The target is a flavodoxin-like fold domain-containing protein from Pseudomonadota, and the sequence used may be one domain of it. The binding site is made mostly of loops and is rich in aromatic side chains.

Target sequence: MSKILVISGHPDLKASNTNSLIINELKESMENVEVRRLDTLYPTYAIDIEAEQQALIDADIVVLQFPFYWYSVPALLKKWIDDVLAYNFAYGSQGDKLKGKDMVLSFTIGGPKESYDPQGFNHFPIEELMKPLQQTAYLTQMNYHAPVYTHGMVYIEGVYNTLDAVEGRAKVHAERLIEMLKTLLK

Starting minibinder, 65 residues: DDDDEMDELFSLLPKTGDPKTAARILAAAASKGNAPAFKKKLAELYKSGKISKEIFEMALDFIPD

In silico complex, binder last:
Amino acid sequence: MSKILVISGHPDLKASNTNSLIINELKESMENVEVRRLDTLYPTYAIDIEAEQQALIDADIVVLQFPFYWYSVPALLKKWIDDVLAYNFAYGSQGDKLKGKDMVLSFTIGGPKESYDPQGFNHFPIEELMKPLQQTAYLTQMNYHAPVYTHGMVYIEGVYNTLDAVEGRAKVHAERLIEMLKTLLK
Amino acid sequence: DDDDEMDELFSLLPKTGDPKTAARILAAAASKGNAPAFKKKLAELYKSGKISKEIFEMALDFIPD
């Protein structure tokens, strides 16, 4: 039976209006889902490499769930990538342990879609900013898929967005993610 | 302390018309405190009209949601 591993890279998932909702929707809608919340597991950044590698070995689909932060993954998820995707596990002459698994990027973006354009203040489309993670999938011999992402995900009470609007976007995001995962499982 | 440094950086925003300078100030301010503090200060400036919508929207990418 296929297993989905979700690595949550949110630095404080309990405080998230979006990432926590997406993860909960996924857990409620799909079977054989393991969620590893890095903020809870590793508050001191001391990654248990062996435990994380075993979770990866057991998985068929690896979902990286995170808020887009500094045009990339948050620091703790980057630490997980650096430590866990090790020589002779994820790459190198004996590093075939991830070969053939699916790598899925699922992330939320605070800023407006229009800013991620050559004419916008962020200059680059999201897909260009994902190239380092795409290359990570290639090096580790995982199957890379079109990322699932949603803009406009910051809620500031009384100032920016409504909670209902942000939660609605998160539910639509989760539906798109679930649809992709169901396709991959077939 | 980090809140004082963040406040000092934010005070520079209303005086700049250059988006690149605004982005550098926002990035520096975001690095000085935690996300709740940065979010609160940003909201106060926007609600009071001291920063433009464009500068406010630049800052949203420094807040994990």
């Amino acid at each position: 039976m296929s297993k989905i591993l979700v690595i949550s890279g949110h630095p404080d998932l309990k405080a998230s209006n979006t990432n926590s909702l997406i993860i909960n929707e996924l857990k409620e809608s799909m079977e054989n889902v393991e969620v590893r919340r890095l903020d809870t597991l590793y508050p001191t950044y001391a990654i248990d490499i062996e435990a994380e590698q075993q979770a990866l070995i057991d998985a068929d689909i690896v979902v990286l769930q995170f808020p887009f932060y500094w045009y990339s993954v948050p620091a703790l998820l980057k630490k997980w990538i650096d430590d866990v995707l090790a020589y002779n596990f994820a790459y190198g002459s004996q590093g075939d342990k991830l070969k053939g698994k699916d790598m899925v990027l699922s992330f939320t973006i605070g800023g407006p879609k229009e800013s991620y354009d050559p004419q916008g203040f962020n200059h680059f489309p999201i897909e260009e900013l994902m190239k380092p993670l795409q290359q990570t999938a290639y090096l580790t011999q995982m199957n890379y898929h079109a990322p699932v992402y949603t803009h406009g995900m910051v809620y500031i009470e009384g100032v920016y967005n409504t909670l209902d609007a942000v939660e609605g976007r998160a539910k639509v995001h989760a539906e798109r993610l679930i649809e992709m995962l169901k396709t991959l499982l077939k | 302390d980090d809140d004082d440094e963040m406040d000092e950086l934010f005070s520079l925003l209303p005086k700049t018309g250059d988006p690149k300078t605004a982005a550098r100030i926002l990035a520096a301010a975001a690095s000085k405190g935690n996300a709740p503090a940065f979010k609160k200060k940003l909201a106060e400036l926007y609600k009071s009209g001291k920063i433009s919508k464009e500068i406010f929207e630049m800052a949203l990418d420094f807040i994990p949601d």

At the start, binder helix 2 touches target Trp70, helix 3 meets target Ile156 and Val159, and helix 4 lies across the site. The binder's tail ends at Asp65, beside target Ser16, Thr18 and Thr108. All structures and outcomes here are computed predictions, not measurements. Each step mutates the template, meaning the best binder so far. Mutations are always in the binder, and residues numbered above 65 are always the target's.

Step 1 combines Ala27→Thr, Lys47→Phe, Glu54→Lys and Phe62→Tyr, which seem to hurt predicted binding. The variant cannot be placed reliably, so its contacts are unknown. Ala27 and Phe62 both rest on target Trp70 in the template, and larger, more polar replacements may fit poorly there, but no single mutation can be blamed.

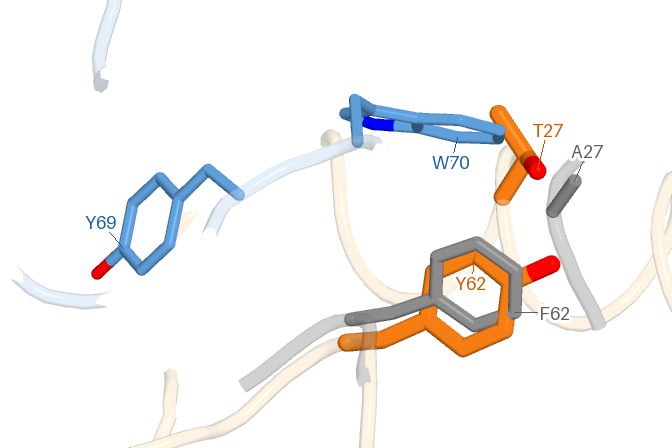
Phe62→Tyr and Ala27→Thr near target Tyr69 and Trp70, with old side chains gray, new ones orange and target residues blue. Here and below, any dashes link polar atoms that lie close in one sampled model; only those that persist from model to model count as bonds in the text.

Step 2 swaps in Leu60→Phe, and the design ends up a stronger binder in the prediction. This helix 4 position lies against target Gly110, Val154 and Tyr160 before and after. A broad ring plausibly covers the exposed glycine backbone and hydrophobic neighbours more fully than leucine. Elsewhere, binder Phe62 reaches Tyr71 and Asp65 gains a hydrogen bond to the Gly110 backbone, while Lys39 loses its bond to the Tyr155 backbone. Phe60 enters the template.

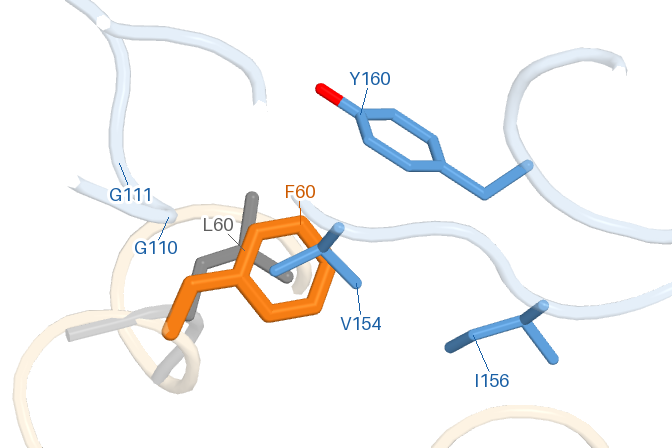
Leu60→Phe among target Gly110, Val154 and Tyr160.

With Ala23→Gln and Asp61→Ala in place in step 3, the target is predicted to be engaged better than by the template. On helix 2, Ala23 simply touches target Phe121, whereas glutamine hydrogen-bonds to Tyr71, Asn122 and the Phe121 backbone. On helix 4, Ala61 gives up the aspartate's bonds to Tyr116 and Asn122, keeps the backbone bond with Trp70 and settles against Tyr71. A neutral amide may serve this aromatic patch at less cost than a partly buried charge, though the two mutations' shares cannot be separated. Both are carried forward.

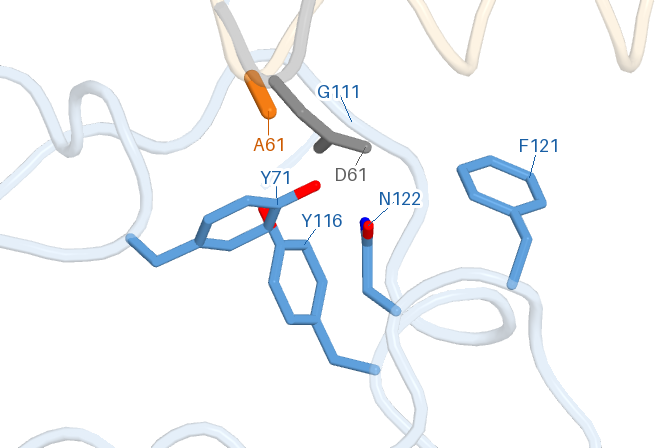
Asp61→Ala beside target Tyr71, Tyr116 and Asn122.

Step 4 sets Glu57→Asp and Phe60→His against the template: far weaker, as modelled. The shorter Asp57 keeps target Pro112 and touches Phe121, but loses both its contact and its hydrogen bond with Tyr160. His60 retains the phenylalanine's neighbours and even bonds to the Gly110 backbone. The lost reach, the cost of burying a polar ring, or both may outweigh that bond. The template is unchanged.

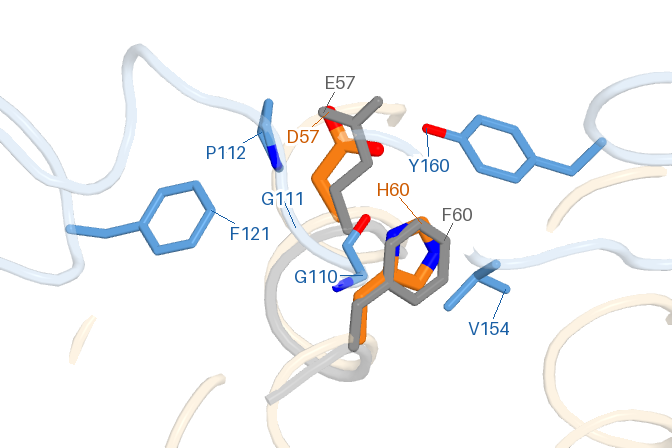
Phe60→His and Glu57→Asp with target Gly110, Pro112, Val154 and Tyr160.

Adding Glu54→Lys, Ala61→Ser, Phe62→Trp and Pro64→Asp in step 5 is expected to make binding much weaker. Lys54 leaves target Phe121, Ser61 only grazes Tyr71 and loses the backbone bond with Trp70, and Trp62 stays on Trp70. In the tail, Asp64 bonds to Tyr69 but abandons the proline's contacts with target Pro11 and Pro67. Trading snug nonpolar contacts for polar groups is a possible cause, and none of the four is kept.

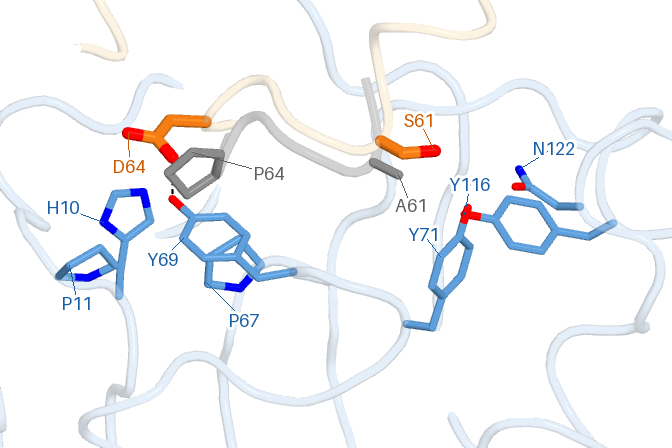
Ala61→Ser and Pro64→Asp with target Pro11, Pro67, Tyr69 and Tyr71.

In step 6, the Ser31→Arg variant's computed affinity is on par with the template's. Serine on helix 2 has no lasting target contact, while arginine stretches to Trp70. That contact may only repay the cost of ordering a flexible side chain. Ser31 stays.

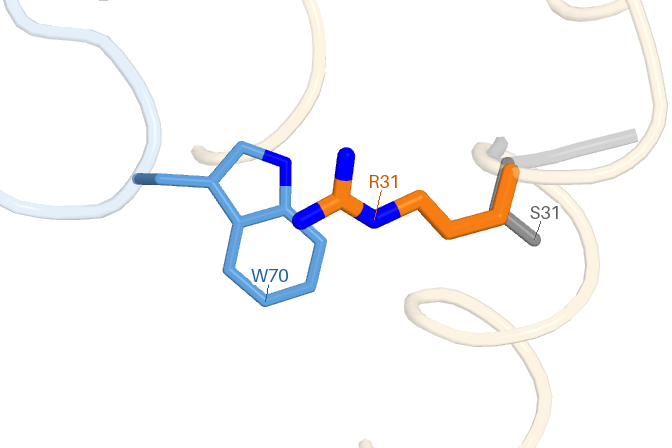
Ser31→Arg next to target Trp70.

Step 7 pairs Asp3→Glu with Asp65→Asn, which seem not to matter for predicted binding. Position 3, on helix 1, is off the interface either way. Asn65 keeps the backbone bonds to target Ser16 and Thr18 and the bond to Thr108, while losing the Gly110 bond and Val154 contact. Neither mutation is adopted.

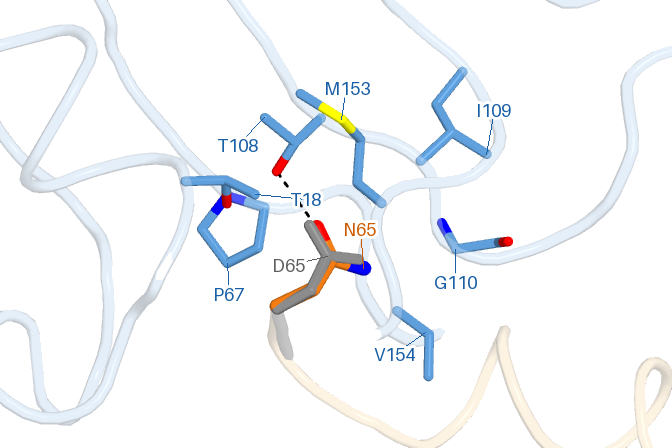
Asp65→Asn among target Thr18, Thr108, Gly110 and Met153.

Swap in Phe56→Ile and Phe62→Val for step 8, and the modelled binder ends up far weaker. Phe56 lies on target Ile156 and Tyr160, but isoleucine merely brushes Ile156. Val62 still meets Trp70, yet binder Gln23 loses its bonds to Tyr71 and Asn122. Both replacements are smaller and branch next to the backbone, which could reduce coverage and unsettle helix 4. The template keeps both rings.

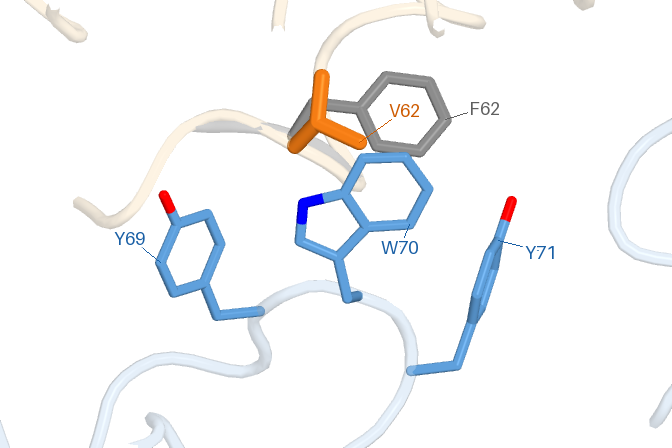
Phe62→Val beside target Tyr69, Trp70 and Tyr71.

With Glu54→Gln in step 9, the target is engaged about as well as by the template in the prediction. Both side chains lean on target Phe121 from helix 4, suggesting that this contact needs no negative charge. Glu54 remains.

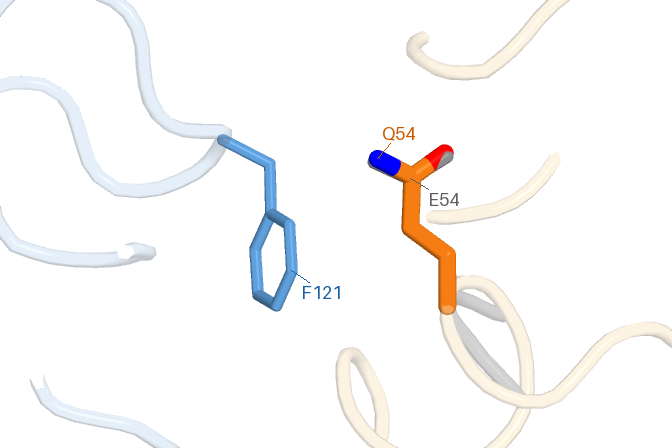
Glu54→Gln next to target Phe121.

Step 10 compares Phe56→Leu with the template: equivalent in computed binding. Leucine holds target Tyr160 and lets go of Ile156, so a ring appears dispensable here. The loss in step 8 may therefore reflect isoleucine's shape, Val62, or both. Phe56 is retained.

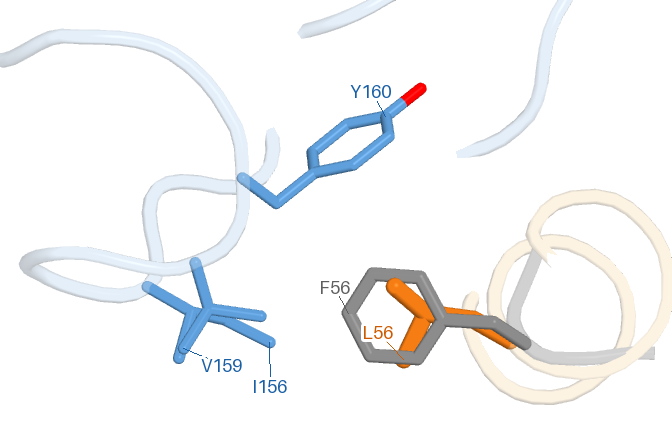
Phe56→Leu near target Ile156, Val159 and Tyr160.

Adding Asp65→Asn alone, in step 11, is expected to leave binding about the same. As in step 7, the bonds to target Ser16, Thr18 and Thr108 survive while the Gly110 and Val154 contacts go. A small hydrogen-bonding side chain seems sufficient, charged or not. The template keeps Asp65.

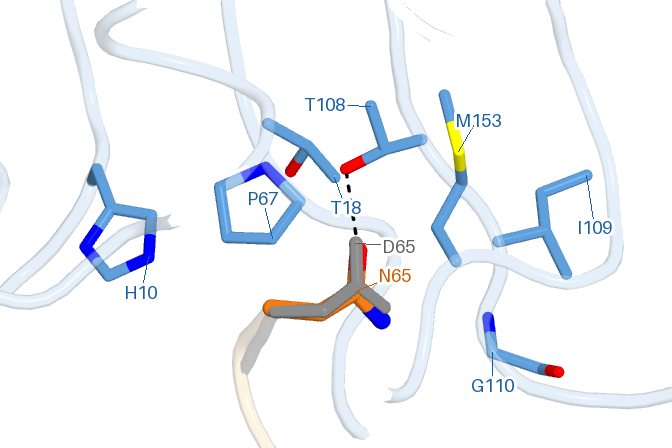
Asp65→Asn with target His10, Thr18, Thr108 and Met153.

In step 12, the computed affinity of the Glu57→Phe and Ala61→Ile variant falls far below the template's. Phe57 touches target Pro112, Phe121 and Tyr160 but cannot make the glutamate's hydrogen bond. Ile61 stays on Tyr71 without the backbone bond to Trp70, and binder Gln23 loses its bonds to Phe121 and Asn122. Bulk at 61 may prop the helix away from the target, although its effect is not isolated. Both are dropped.

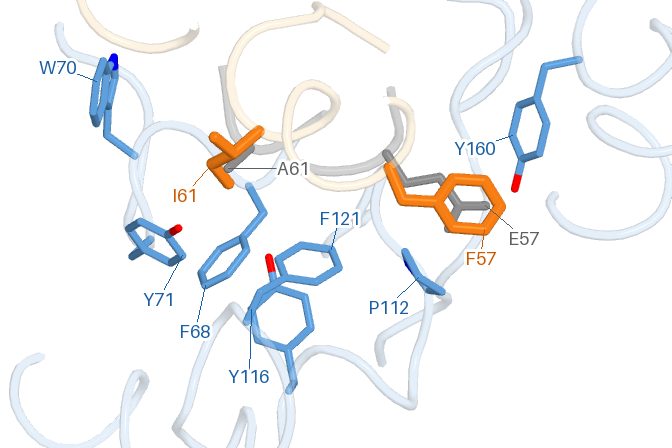
Ala61→Ile and Glu57→Phe with target Trp70, Tyr71, Pro112 and Tyr160.

Step 13 makes Met58→His, which seems to hurt predicted binding badly. Either residue contacts target Phe121 from helix 4, but with histidine, binder Glu54 loses that ring and Gln23 loses its bond to the Phe121 backbone. Flexible, nonpolar methionine probably seats Phe121 in a way that a rigid, polar ring cannot. Met58 stays.

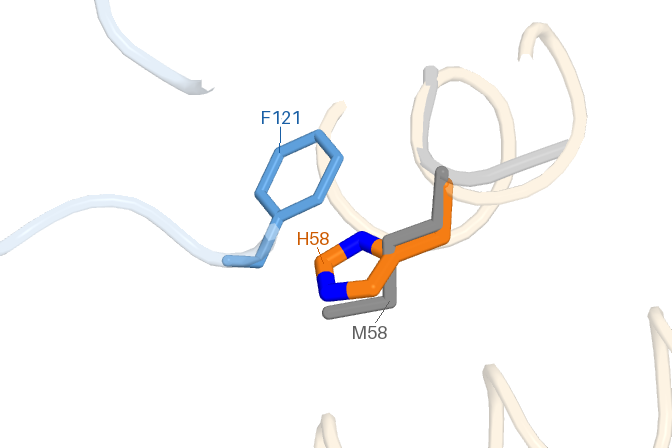
Met58→His against target Phe121.

Step 14 swaps in Ala27→Leu, Phe62→Met, Ile63→Phe and Asp65→Tyr, and the binder ends up far weaker by prediction. No dependable arrangement of the complex emerges, so contacts cannot explain the result. Tyrosine may be too large for the aspartate's niche by target Thr108 and Met153, but that is conjecture. The template stands.

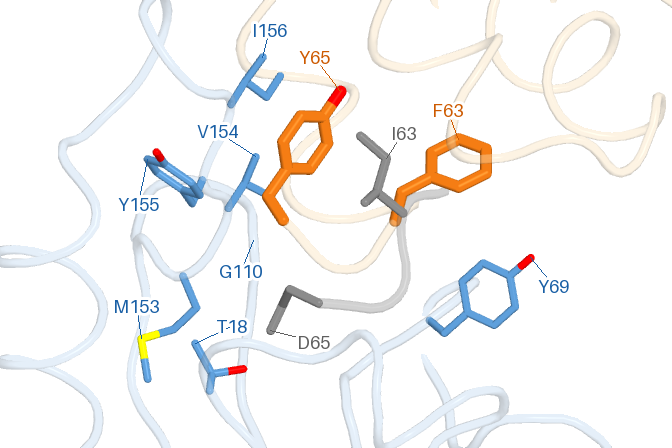
Asp65→Tyr and Ile63→Phe, laid onto the template's pose, near target Thr18, Tyr69 and Met153.

With Phe62→Val and Asp65→Pro in step 15, modelled engagement of the target is worse than the template's. Pro65 keeps the backbone bonds to target Ser16 and Thr18 and adds contacts with Pro67 and Ile109, but forfeits the bonds to Thr108 and Gly110. Val62 remains on Trp70, and binder Gln23 again loses Tyr71 and Asn122. That echo of step 8 hints that Phe62 supports the neighbouring network. Neither mutation is kept.

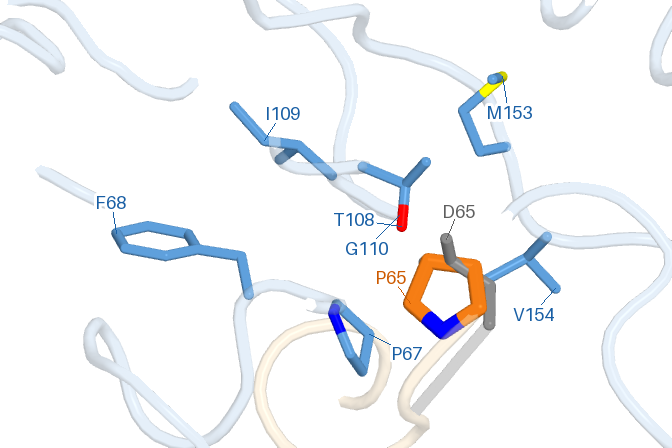
Asp65→Pro among target Pro67, Thr108, Ile109 and Met153.

Step 16 weighs Asp1→Ser, Phe10→Leu, Leu13→Val and Pro36→Ala against the template: stronger, as computed. These positions lie at the N-terminus and in helices 1 and 3, and none holds a target contact before or after. The contacts do not explain the gain, though an effect on the binder's own fold is possible. All four enter the template.

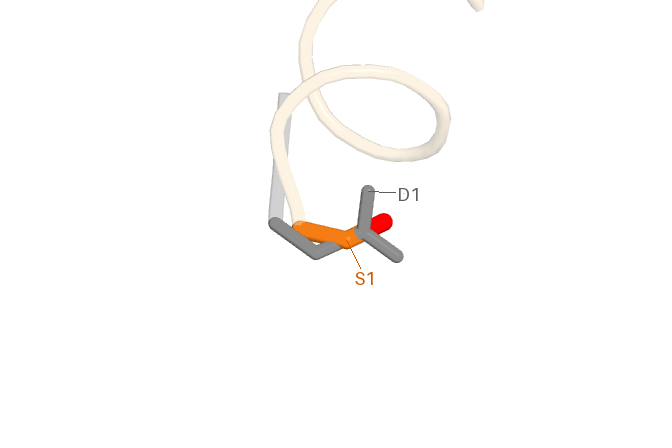
Asp1→Ser, with no target residue close enough to draw.

Adding Ala30→Ser and Ala43→Gly in step 17 is expected to make little difference to binding. Ser30 on helix 2 comes just within reach of target Trp70. On helix 3, glycine trades the alanine's contact with Val159 for glancing ones with Ile156 and Val159. Binder Gln23 also loses its Phe121 backbone bond, so that loss alone is unlikely to account for step 13. The template is unchanged.

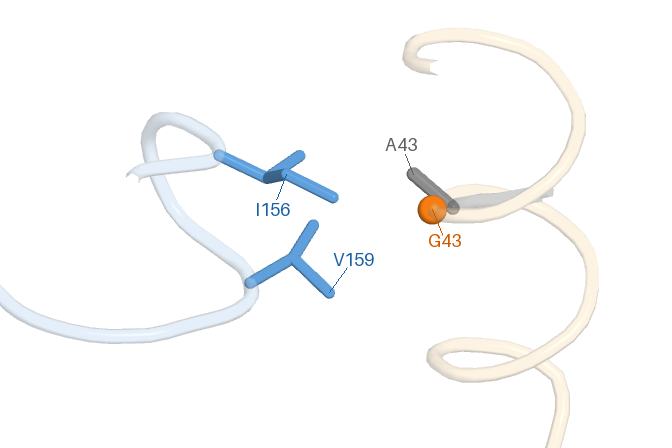
Ala43→Gly near target Ile156 and Val159.

In step 18, the variant with Ser1→Asp, Val13→Leu, Gln23→Ala and Leu45→Val declines sharply in computed affinity. Only position 23 contacts the target in the template, and alanine there removes the bonds to Tyr71, Phe121 and Asn122. This is the likeliest cause, but two mutations from step 16 are also reversed, and Val45 could disturb helix 3. None is carried forward.

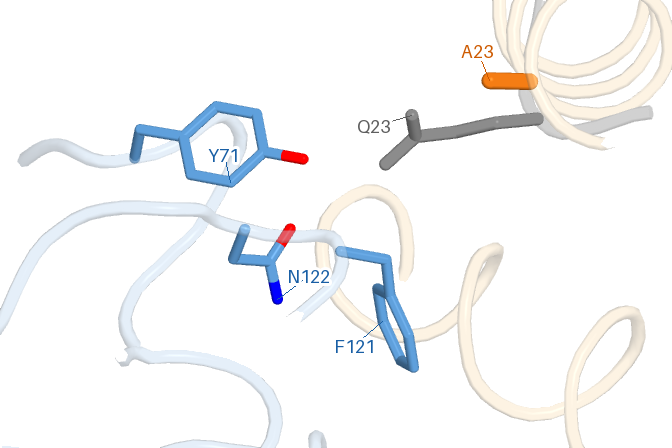
Gln23→Ala beside target Tyr71, Phe121 and Asn122.

The best design is the template from step 16, which carries Asp1→Ser, Phe10→Leu, Leu13→Val, Ala23→Gln, Pro36→Ala, Leu60→Phe and Asp61→Ala. It is predicted to bind far better than the start, and its interface is modelled with confidence.

Final sequence: SDDDEMDELLSLVPKTGDPKTAQRILAAAASKGNAAAFKKKLAELYKSGKISKEIFEMAFAFIPD

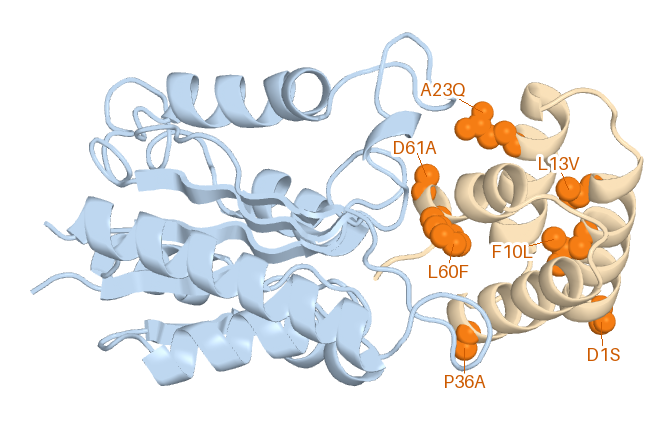
The whole final complex, with the target pale blue, the binder pale orange and side chains that differ from the start as orange spheres.

For this target, the predictions favor a largely nonpolar face on binder helix 4: phenylalanine at 60 over target Gly110, Val154 and Tyr160, and methionine at 58 against Phe121. Single mutations support both choices. Combined mutations point, less certainly, to alanine at 61 with its backbone bonded to Trp70, phenylalanine at 62 on that same tryptophan, and proline at 64. Around this face, they favor polar side chains that reach their partners: Gln23 for Tyr71 and Asn122, Glu57 for Tyr160, and aspartate or asparagine at 65 for Thr108.

The binder tolerates Arg31, Gln54 and Leu56 without predicted gain. The predictions argue against histidine at 58, and against combinations that put histidine at 60, serine or isoleucine at 61, valine at 62, or proline or tyrosine at 65. A new hydrogen bond or contact does not guarantee a gain, so each is best judged alongside what its neighbours lose.